# Mutating a nanobody against an Arthrobacter HPt domain protein

The target is an HPt domain-containing protein from Arthrobacter, possibly just one domain of it: MQVLPLVDLAVLSELESQLNDPLPAKAFAGDYVAGFPERQLRLRDSVGGRDLPAALDAALSLRNASTMVGAARLAGLATDVLAAVGAADLETLRRLLPLVERCGLETVEDLRSGYLADAVIRLPQDRGGVSR

The starting binder is a 120-residue nanobody: QVQLQESGGGLVQPGGSLRLSCAASGSIYSISRMGWYRQAPGKQREQVATITLSGSIKYADSVKGRFTISRDNAKNTVYLQMNSLKPEDTAVYYCNALVLYDDGTTTESWGQGTQVTVSS

The site centers on a target helix carrying Arg102, Leu105, Glu106, Glu109, Asp110 and Ser113, with Leu6 and Val7 in a nearby loop. The nanobody starts with CDR1 along the helix, CDR2 at Asp110 and the loop, and CDR3 over Leu105, Glu106 and Glu109. Residues are numbered sequentially along each chain, without an antibody numbering scheme.

Every structure and binding verdict here is computed, and none has been tested by experiment. Each design mutates the reference, meaning the best nanobody so far.

## Design 1: leucine 100 to proline

With leucine 100 changed to proline, affinity is estimated to be far lower than that of the starting reference. Leu100, in CDR3, rests against the target's Leu105, Glu106 and Glu109. Proline loses Glu106, the pose shifts, and the binder's Thr106 comes away from Glu109. Proline's shorter reach and constrained backbone probably both suit this spot poorly.

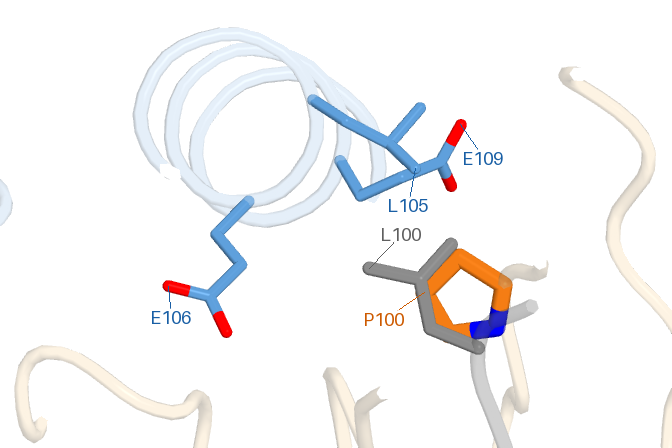
Leucine 100 to proline near the target's Leu105, Glu106 and Glu109, with the old side chain in gray, the new one in orange and target residues in blue. Only one of the repeated predictions is pictured each time, with dashes for its possible hydrogen bonds; the text counts only contacts that most of the models share.

## Design 2: aspartate 103 to glycine

The aspartate 103 to glycine variant is a keeper, predicted to bind better. Asp103, in CDR3, has no lasting target contact, and glycine only grazes the target's Leu105. As the pose shifts, the binder's Thr52 gains contact with Ser113, while its Thr106 loses Glu109. Removing a negative charge near an acidic helix may be what helps. This becomes the reference.

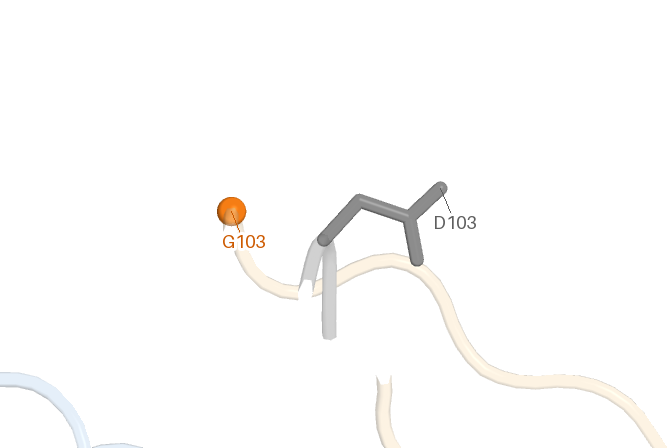
Aspartate 103 to glycine, with no target residue near enough to draw.

## Design 3: threonine 106 to serine

Against the reference, the threonine 106 to serine variant has lower predicted affinity. The binder's Thr106 only brushes the target's Glu109, and serine, lacking its methyl group, holds no consistent contact. So faint a contact does little to explain the loss. Threonine stays.

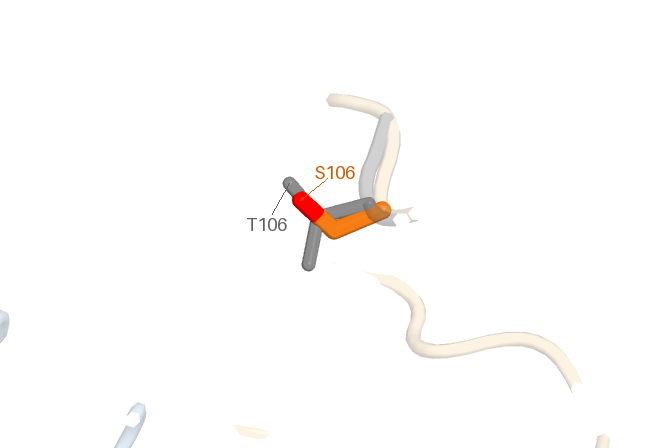
Threonine 106 to serine, with the old binder laid onto the new pose and no target residue near enough to draw.

## Design 4: threonine 52 to serine and serine 56 to tyrosine

If threonine 52 becomes serine and serine 56 becomes tyrosine, the computed verdict is an improvement. Both sit in CDR2. Ser52 keeps threonine's hydrogen bond to the target's Asp110 but gives up Ser113. Where Ser56 hardly reaches the target's Leu9 and Gly114, tyrosine lies against them and Tyr115, a greasy patch well suited to a ring.

The pose shifts too. The binder's Ser32 gains a hydrogen bond to Ser113, its Ser54 gains one to the Val7 backbone, and its Thr106 returns to Glu109, while its Arg33 loosens from Ser113. Neither mutation can be credited alone, and both are carried forward.

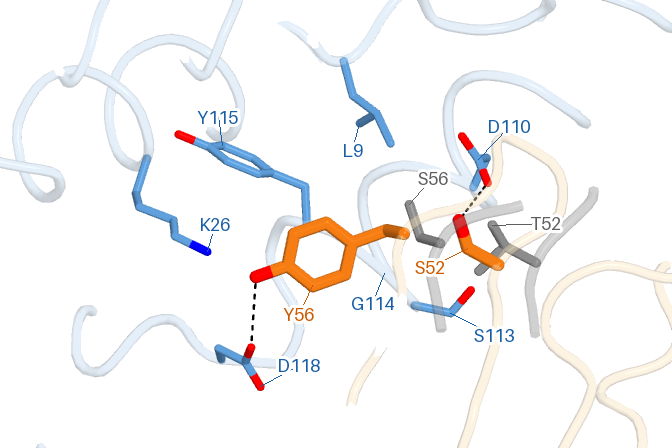
Threonine 52 to serine and serine 56 to tyrosine, with target residues including Leu9, Asp110, Ser113, Gly114 and Tyr115.

## Design 5: leucine 53 to asparagine

For leucine 53 to asparagine, the predicted effect on binding is favorable. Leu53 leans on the target's Leu6, Glu106 and Asp110. Asparagine keeps only the Leu6 contact and the backbone hydrogen bond to Asp110. Meanwhile, the binder's Ser32 trades packing against Glu109 for a hydrogen bond to its backbone, and its Ser54 reaches Leu9. A polar side chain may be more comfortable than leucine beside these acidic residues. This is the new reference.

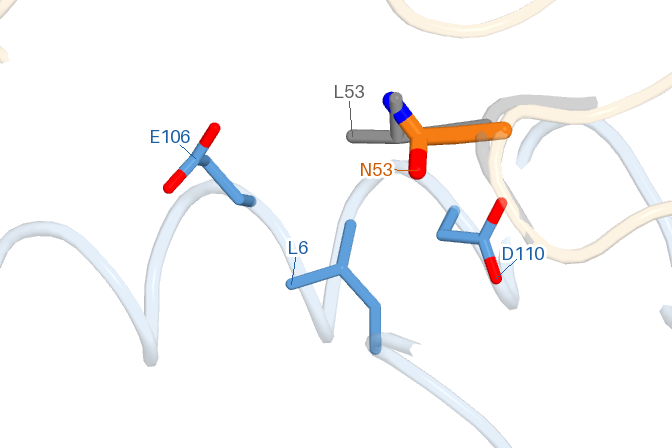
Leucine 53 to asparagine beside the target's Leu6, Glu106 and Asp110.

## Design 6: tyrosine 29 to serine and tyrosine 56 to threonine

Changing tyrosine 29 to serine and tyrosine 56 to threonine gives an estimated affinity far below the reference's. In the reference, Tyr29 lies against the target's Arg102 and hydrogen bonds to it through the backbone. Tyr56 covers Leu9, Gly114 and Tyr115 and also hydrogen bonds to the target's Lys26. The variant cannot be placed reliably on the target. Lost aromatic surface is a plausible cause, though either mutation could be responsible.

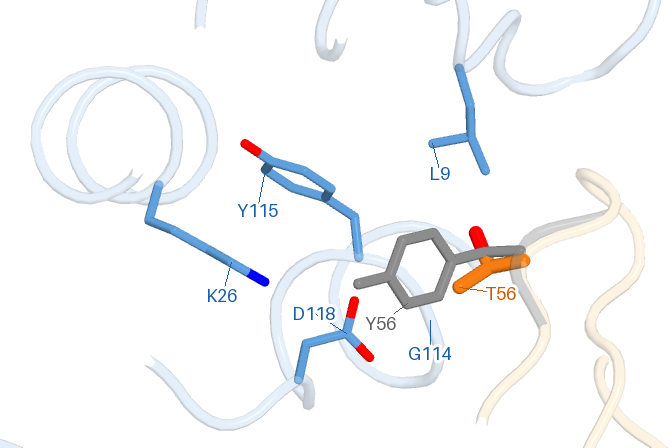
Tyrosine 56 to threonine, with the target's Leu9, Lys26, Gly114, Tyr115 and Asp118.

## Design 7: serine 54 to glycine

The serine 54 to glycine variant is one to drop, as it is expected to bind worse. Ser54 nestles against the target's Val7 and Leu9, hydrogen bonds to the Val7 backbone, and holds Asp110 with both side chain and backbone. Glycine retains only the backbone bond to Asp110, and the binder's Ser32 loses its bond to Glu109. The serine hydroxyl appears to bridge the target's loop and helix.

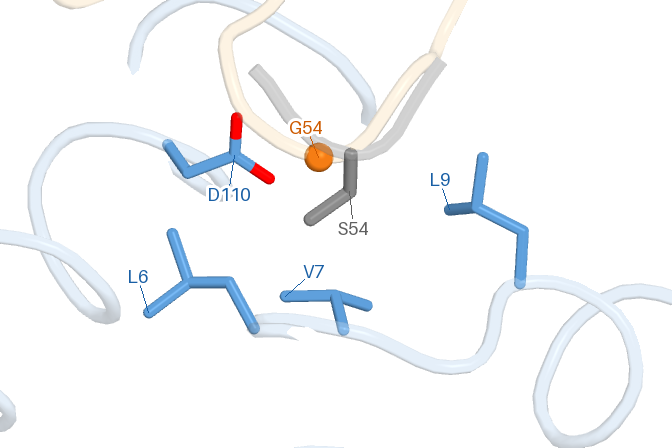
Serine 54 to glycine among the target's Leu6, Val7, Leu9 and Asp110.

## Design 8: aspartate 102 to glycine

Compared with the reference, the aspartate 102 to glycine variant has similar predicted affinity. The binder's Asp102 makes no persistent contact, and glycine just skims the target's Leu105 in a shifted pose. Removing a CDR3 charge evidently does not always help, and the reference is unchanged.

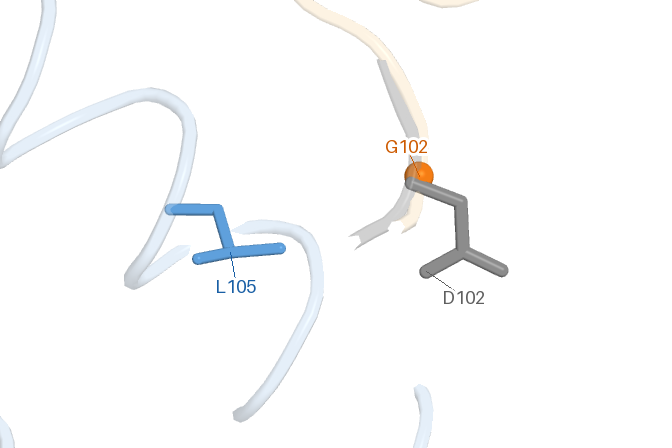
Aspartate 102 to glycine near the target's Leu105.

## Design 9: glycine 103 to tyrosine

If glycine 103 is replaced by tyrosine, the modelled verdict is no real change. Glycine's light touch on the target's Leu105 disappears, and the ring finds no stable partner. Since such different residues fare alike, the earlier gain here probably owes more to losing aspartate than to glycine's flexibility. Glycine stays.

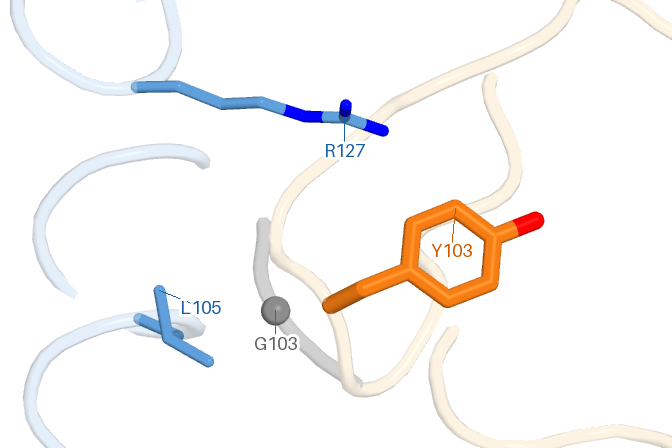
Glycine 103 to tyrosine, with the target's Leu105 and Arg127.

## Design 10: serine 52 to glycine and serine 54 to alanine

For serine 52 to glycine together with serine 54 to alanine, the computed verdict is strongly unfavorable. Gly52 cannot make serine's hydrogen bond to the target's Asp110. Ala54 keeps the Val7 contact and the backbone bond to Asp110, but loses Leu9 and the hydroxyl's bonds. The binder's Ser32 also lets go of the Glu109 backbone. Stripping hydroxyls from around Asp110 likely drives the loss, though each mutation's share is unknown.

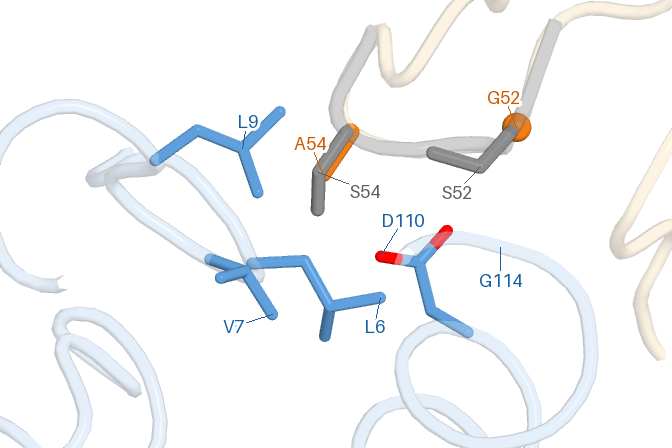
Serine 52 to glycine and serine 54 to alanine, with the target's Leu6, Val7, Leu9, Asp110 and Gly114.

## Design 11: arginine 33 to aspartate

The arginine 33 to aspartate variant is estimated to have much lower affinity than the reference. Arg33, in CDR1, is only in glancing contact with the target's Ser113, yet the variant has no trustworthy binding pose. The contacts do not explain this. One possibility is that reversing the charge brings repulsion from the target's acidic helix.

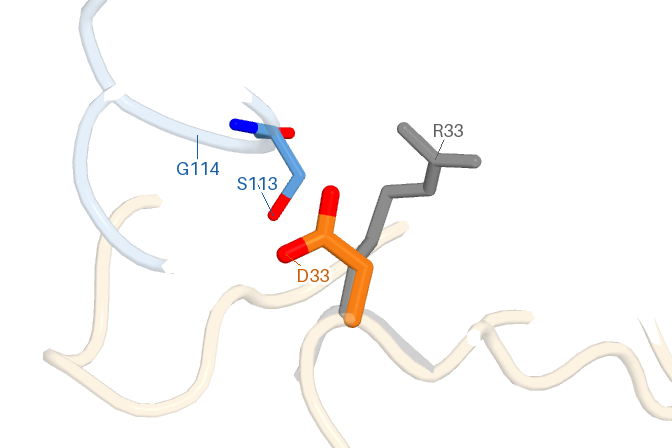
Arginine 33 to aspartate, laid onto the earlier design's pose beside the target's Ser113 and Gly114.

## Design 12: serine 32 to threonine and serine 52 to alanine

The variant with serine 32 to threonine and serine 52 to alanine is a discard, predicted to bind far worse. Ser32 hydrogen bonds to the target's Ser113 and Glu109 backbone, whereas threonine merely rests against Glu109. Ala52 loses the bond to Asp110. The pose shifts, and the binder's Ser54 loses Leu9 and its bond to Val7. These serines seem to work as a network, but the two mutations cannot be separated here.

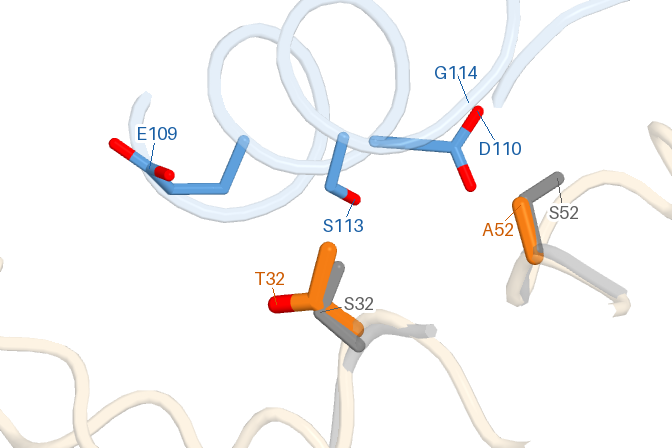
Serine 32 to threonine and serine 52 to alanine, with the old binder laid onto the new pose near the target's Glu109, Asp110, Ser113 and Gly114.

## Design 13: serine 54 to glutamate

Next to the reference, the serine 54 to glutamate variant has far lower predicted affinity. Serine's links to the target's Val7, Leu9 and Asp110 give way to a complex that cannot be modelled with confidence. Glutamate is probably too long for this niche, and it would put a negative charge beside Asp110.

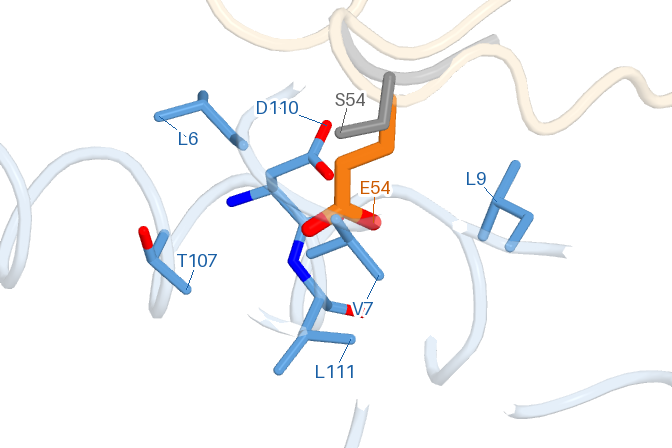
Serine 54 to glutamate, laid onto the earlier design's pose, with target residues including Val7, Leu9 and Asp110.

## Design 14: serine 32 to isoleucine

If serine 32 becomes isoleucine, binding is expected to suffer. Isoleucine presses against the target's Glu106, Glu109 and Asp110, but cannot make serine's hydrogen bonds to Ser113 and the Glu109 backbone. Greasy contact with acidic residues seems a poor trade for those bonds, which threonine also fails to keep in design 12.

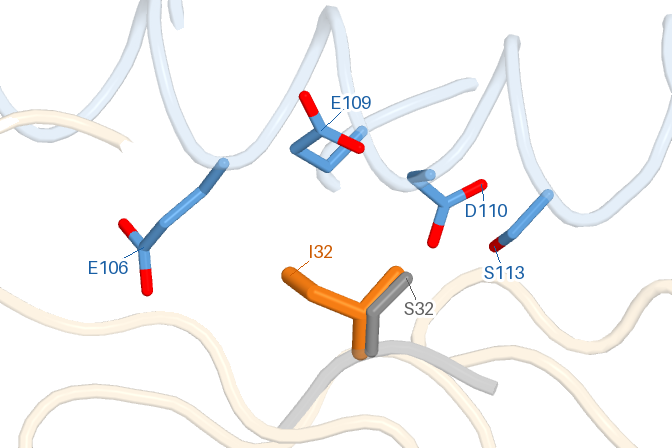
Serine 32 to isoleucine against the target's Glu106, Glu109, Asp110 and Ser113.

## Design 15: serine 30 to tyrosine and serine 52 to arginine

Taking serine 30 to tyrosine and serine 52 to arginine, the predicted verdict is strongly unfavorable. In the reference, Ser30 hydrogen bonds to the target's Glu106 and Ser52 to Asp110. No dependable pose emerges for the variant. Arginine might seem a natural partner for aspartate, but either large side chain could crowd these close contacts.

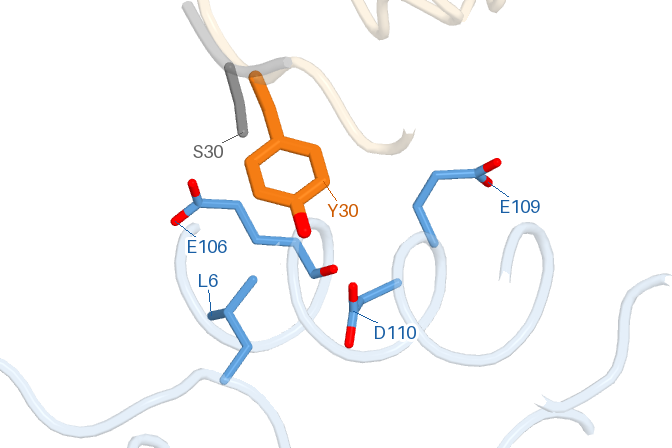
Serine 30 to tyrosine, laid onto the earlier design's pose near the target's Leu6, Glu106, Glu109 and Asp110.

## Design 16: tyrosine 56 to lysine and glycine 104 to tryptophan

With tyrosine 56 changed to lysine and glycine 104 to tryptophan, estimated affinity falls far below the reference's. The variant's placement is too uncertain to read contacts from. Lysine would remove the ring from the target's Leu9, Gly114 and Tyr115 and put a positive charge near its Lys26. Tryptophan adds bulk where Gly104 only grazes the target's Leu105. Either could be the cause.

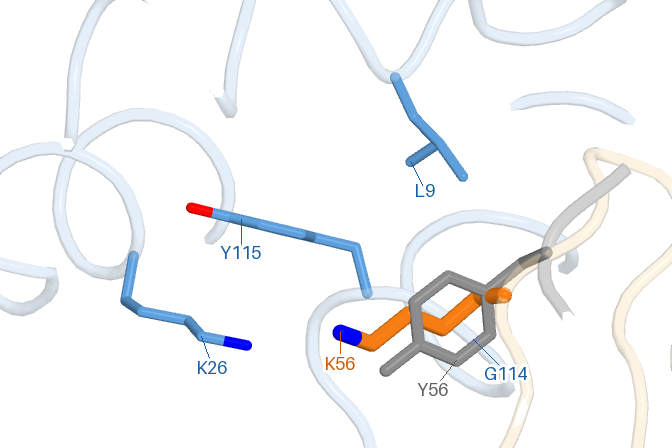
Tyrosine 56 to lysine, with the target's Leu9, Lys26, Gly114 and Tyr115.

## Design 17: serine 54 to asparagine

The serine 54 to asparagine variant is dropped, with much worse predicted binding. Serine fits between the target's Val7, Leu9 and Asp110, while asparagine yields no convincing pose. Because asparagine is neutral and can hydrogen bond, size looks like the problem, in keeping with the glutamate result.

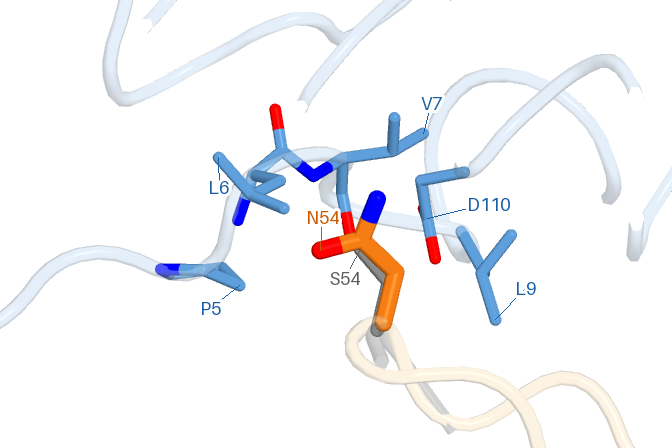
Serine 54 to asparagine, laid onto the earlier design's pose among the target's Pro5, Leu6, Val7, Leu9 and Asp110.

## The final nanobody

The best overall is design 5, which carries threonine 52 to serine, leucine 53 to asparagine, serine 56 to tyrosine and aspartate 103 to glycine. It is predicted to bind far better than the starting nanobody, with a confidently modelled interface.

Its sequence is: QVQLQESGGGLVQPGGSLRLSCAASGSIYSISRMGWYRQAPGKQREQVATISNSGYIKYADSVKGRFTISRDNAKNTVYLQMNSLKPEDTAVYYCNALVLYDGGTTTESWGQGTQVTVSS

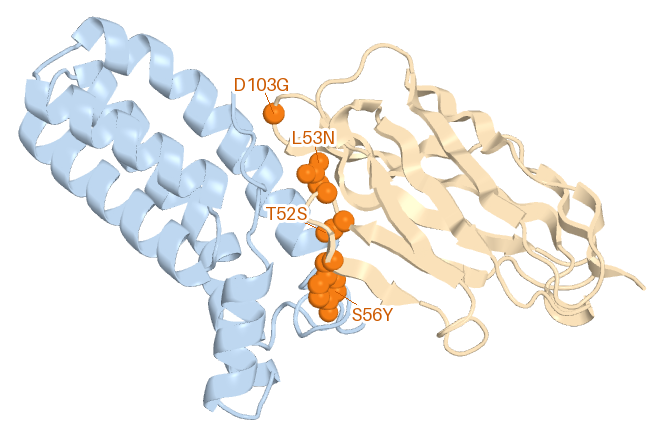
The whole final complex, with the target in pale blue, the binder in pale orange and the side chains that differ from the start as orange spheres.

## What this target wants

The predictions favor small hydrogen-bonding side chains against the target's acidic helix. The binder's Ser54 is the clearest case, linking Asp110 to the Val7 backbone, and every replacement tried fares worse. Ser32 bonds to Glu109 and Ser113, Ser52 to Asp110 and Ser30 to Glu106, although the last two are never mutated alone. At binder position 53, asparagine is preferred to leucine.

Larger side chains belong around this polar core. The binder's Tyr56 covers Leu9, Gly114 and Tyr115 and bonds to Lys26, and its Tyr29 lies against Arg102, though neither ring is tested in isolation. Its Leu100 spans Leu105, Glu106 and Glu109, its Leu98 and Thr106 meet Glu109, and its Lys58 forms a salt bridge with Asp118.

On the binder, the predictions argue against aspartate at 33 or 103, proline at 100, serine at 106, a bulky hydrophobic residue at 32, and enlarging or removing the side chain at 54. Positions 102 and 103 make little contact and otherwise look tolerant.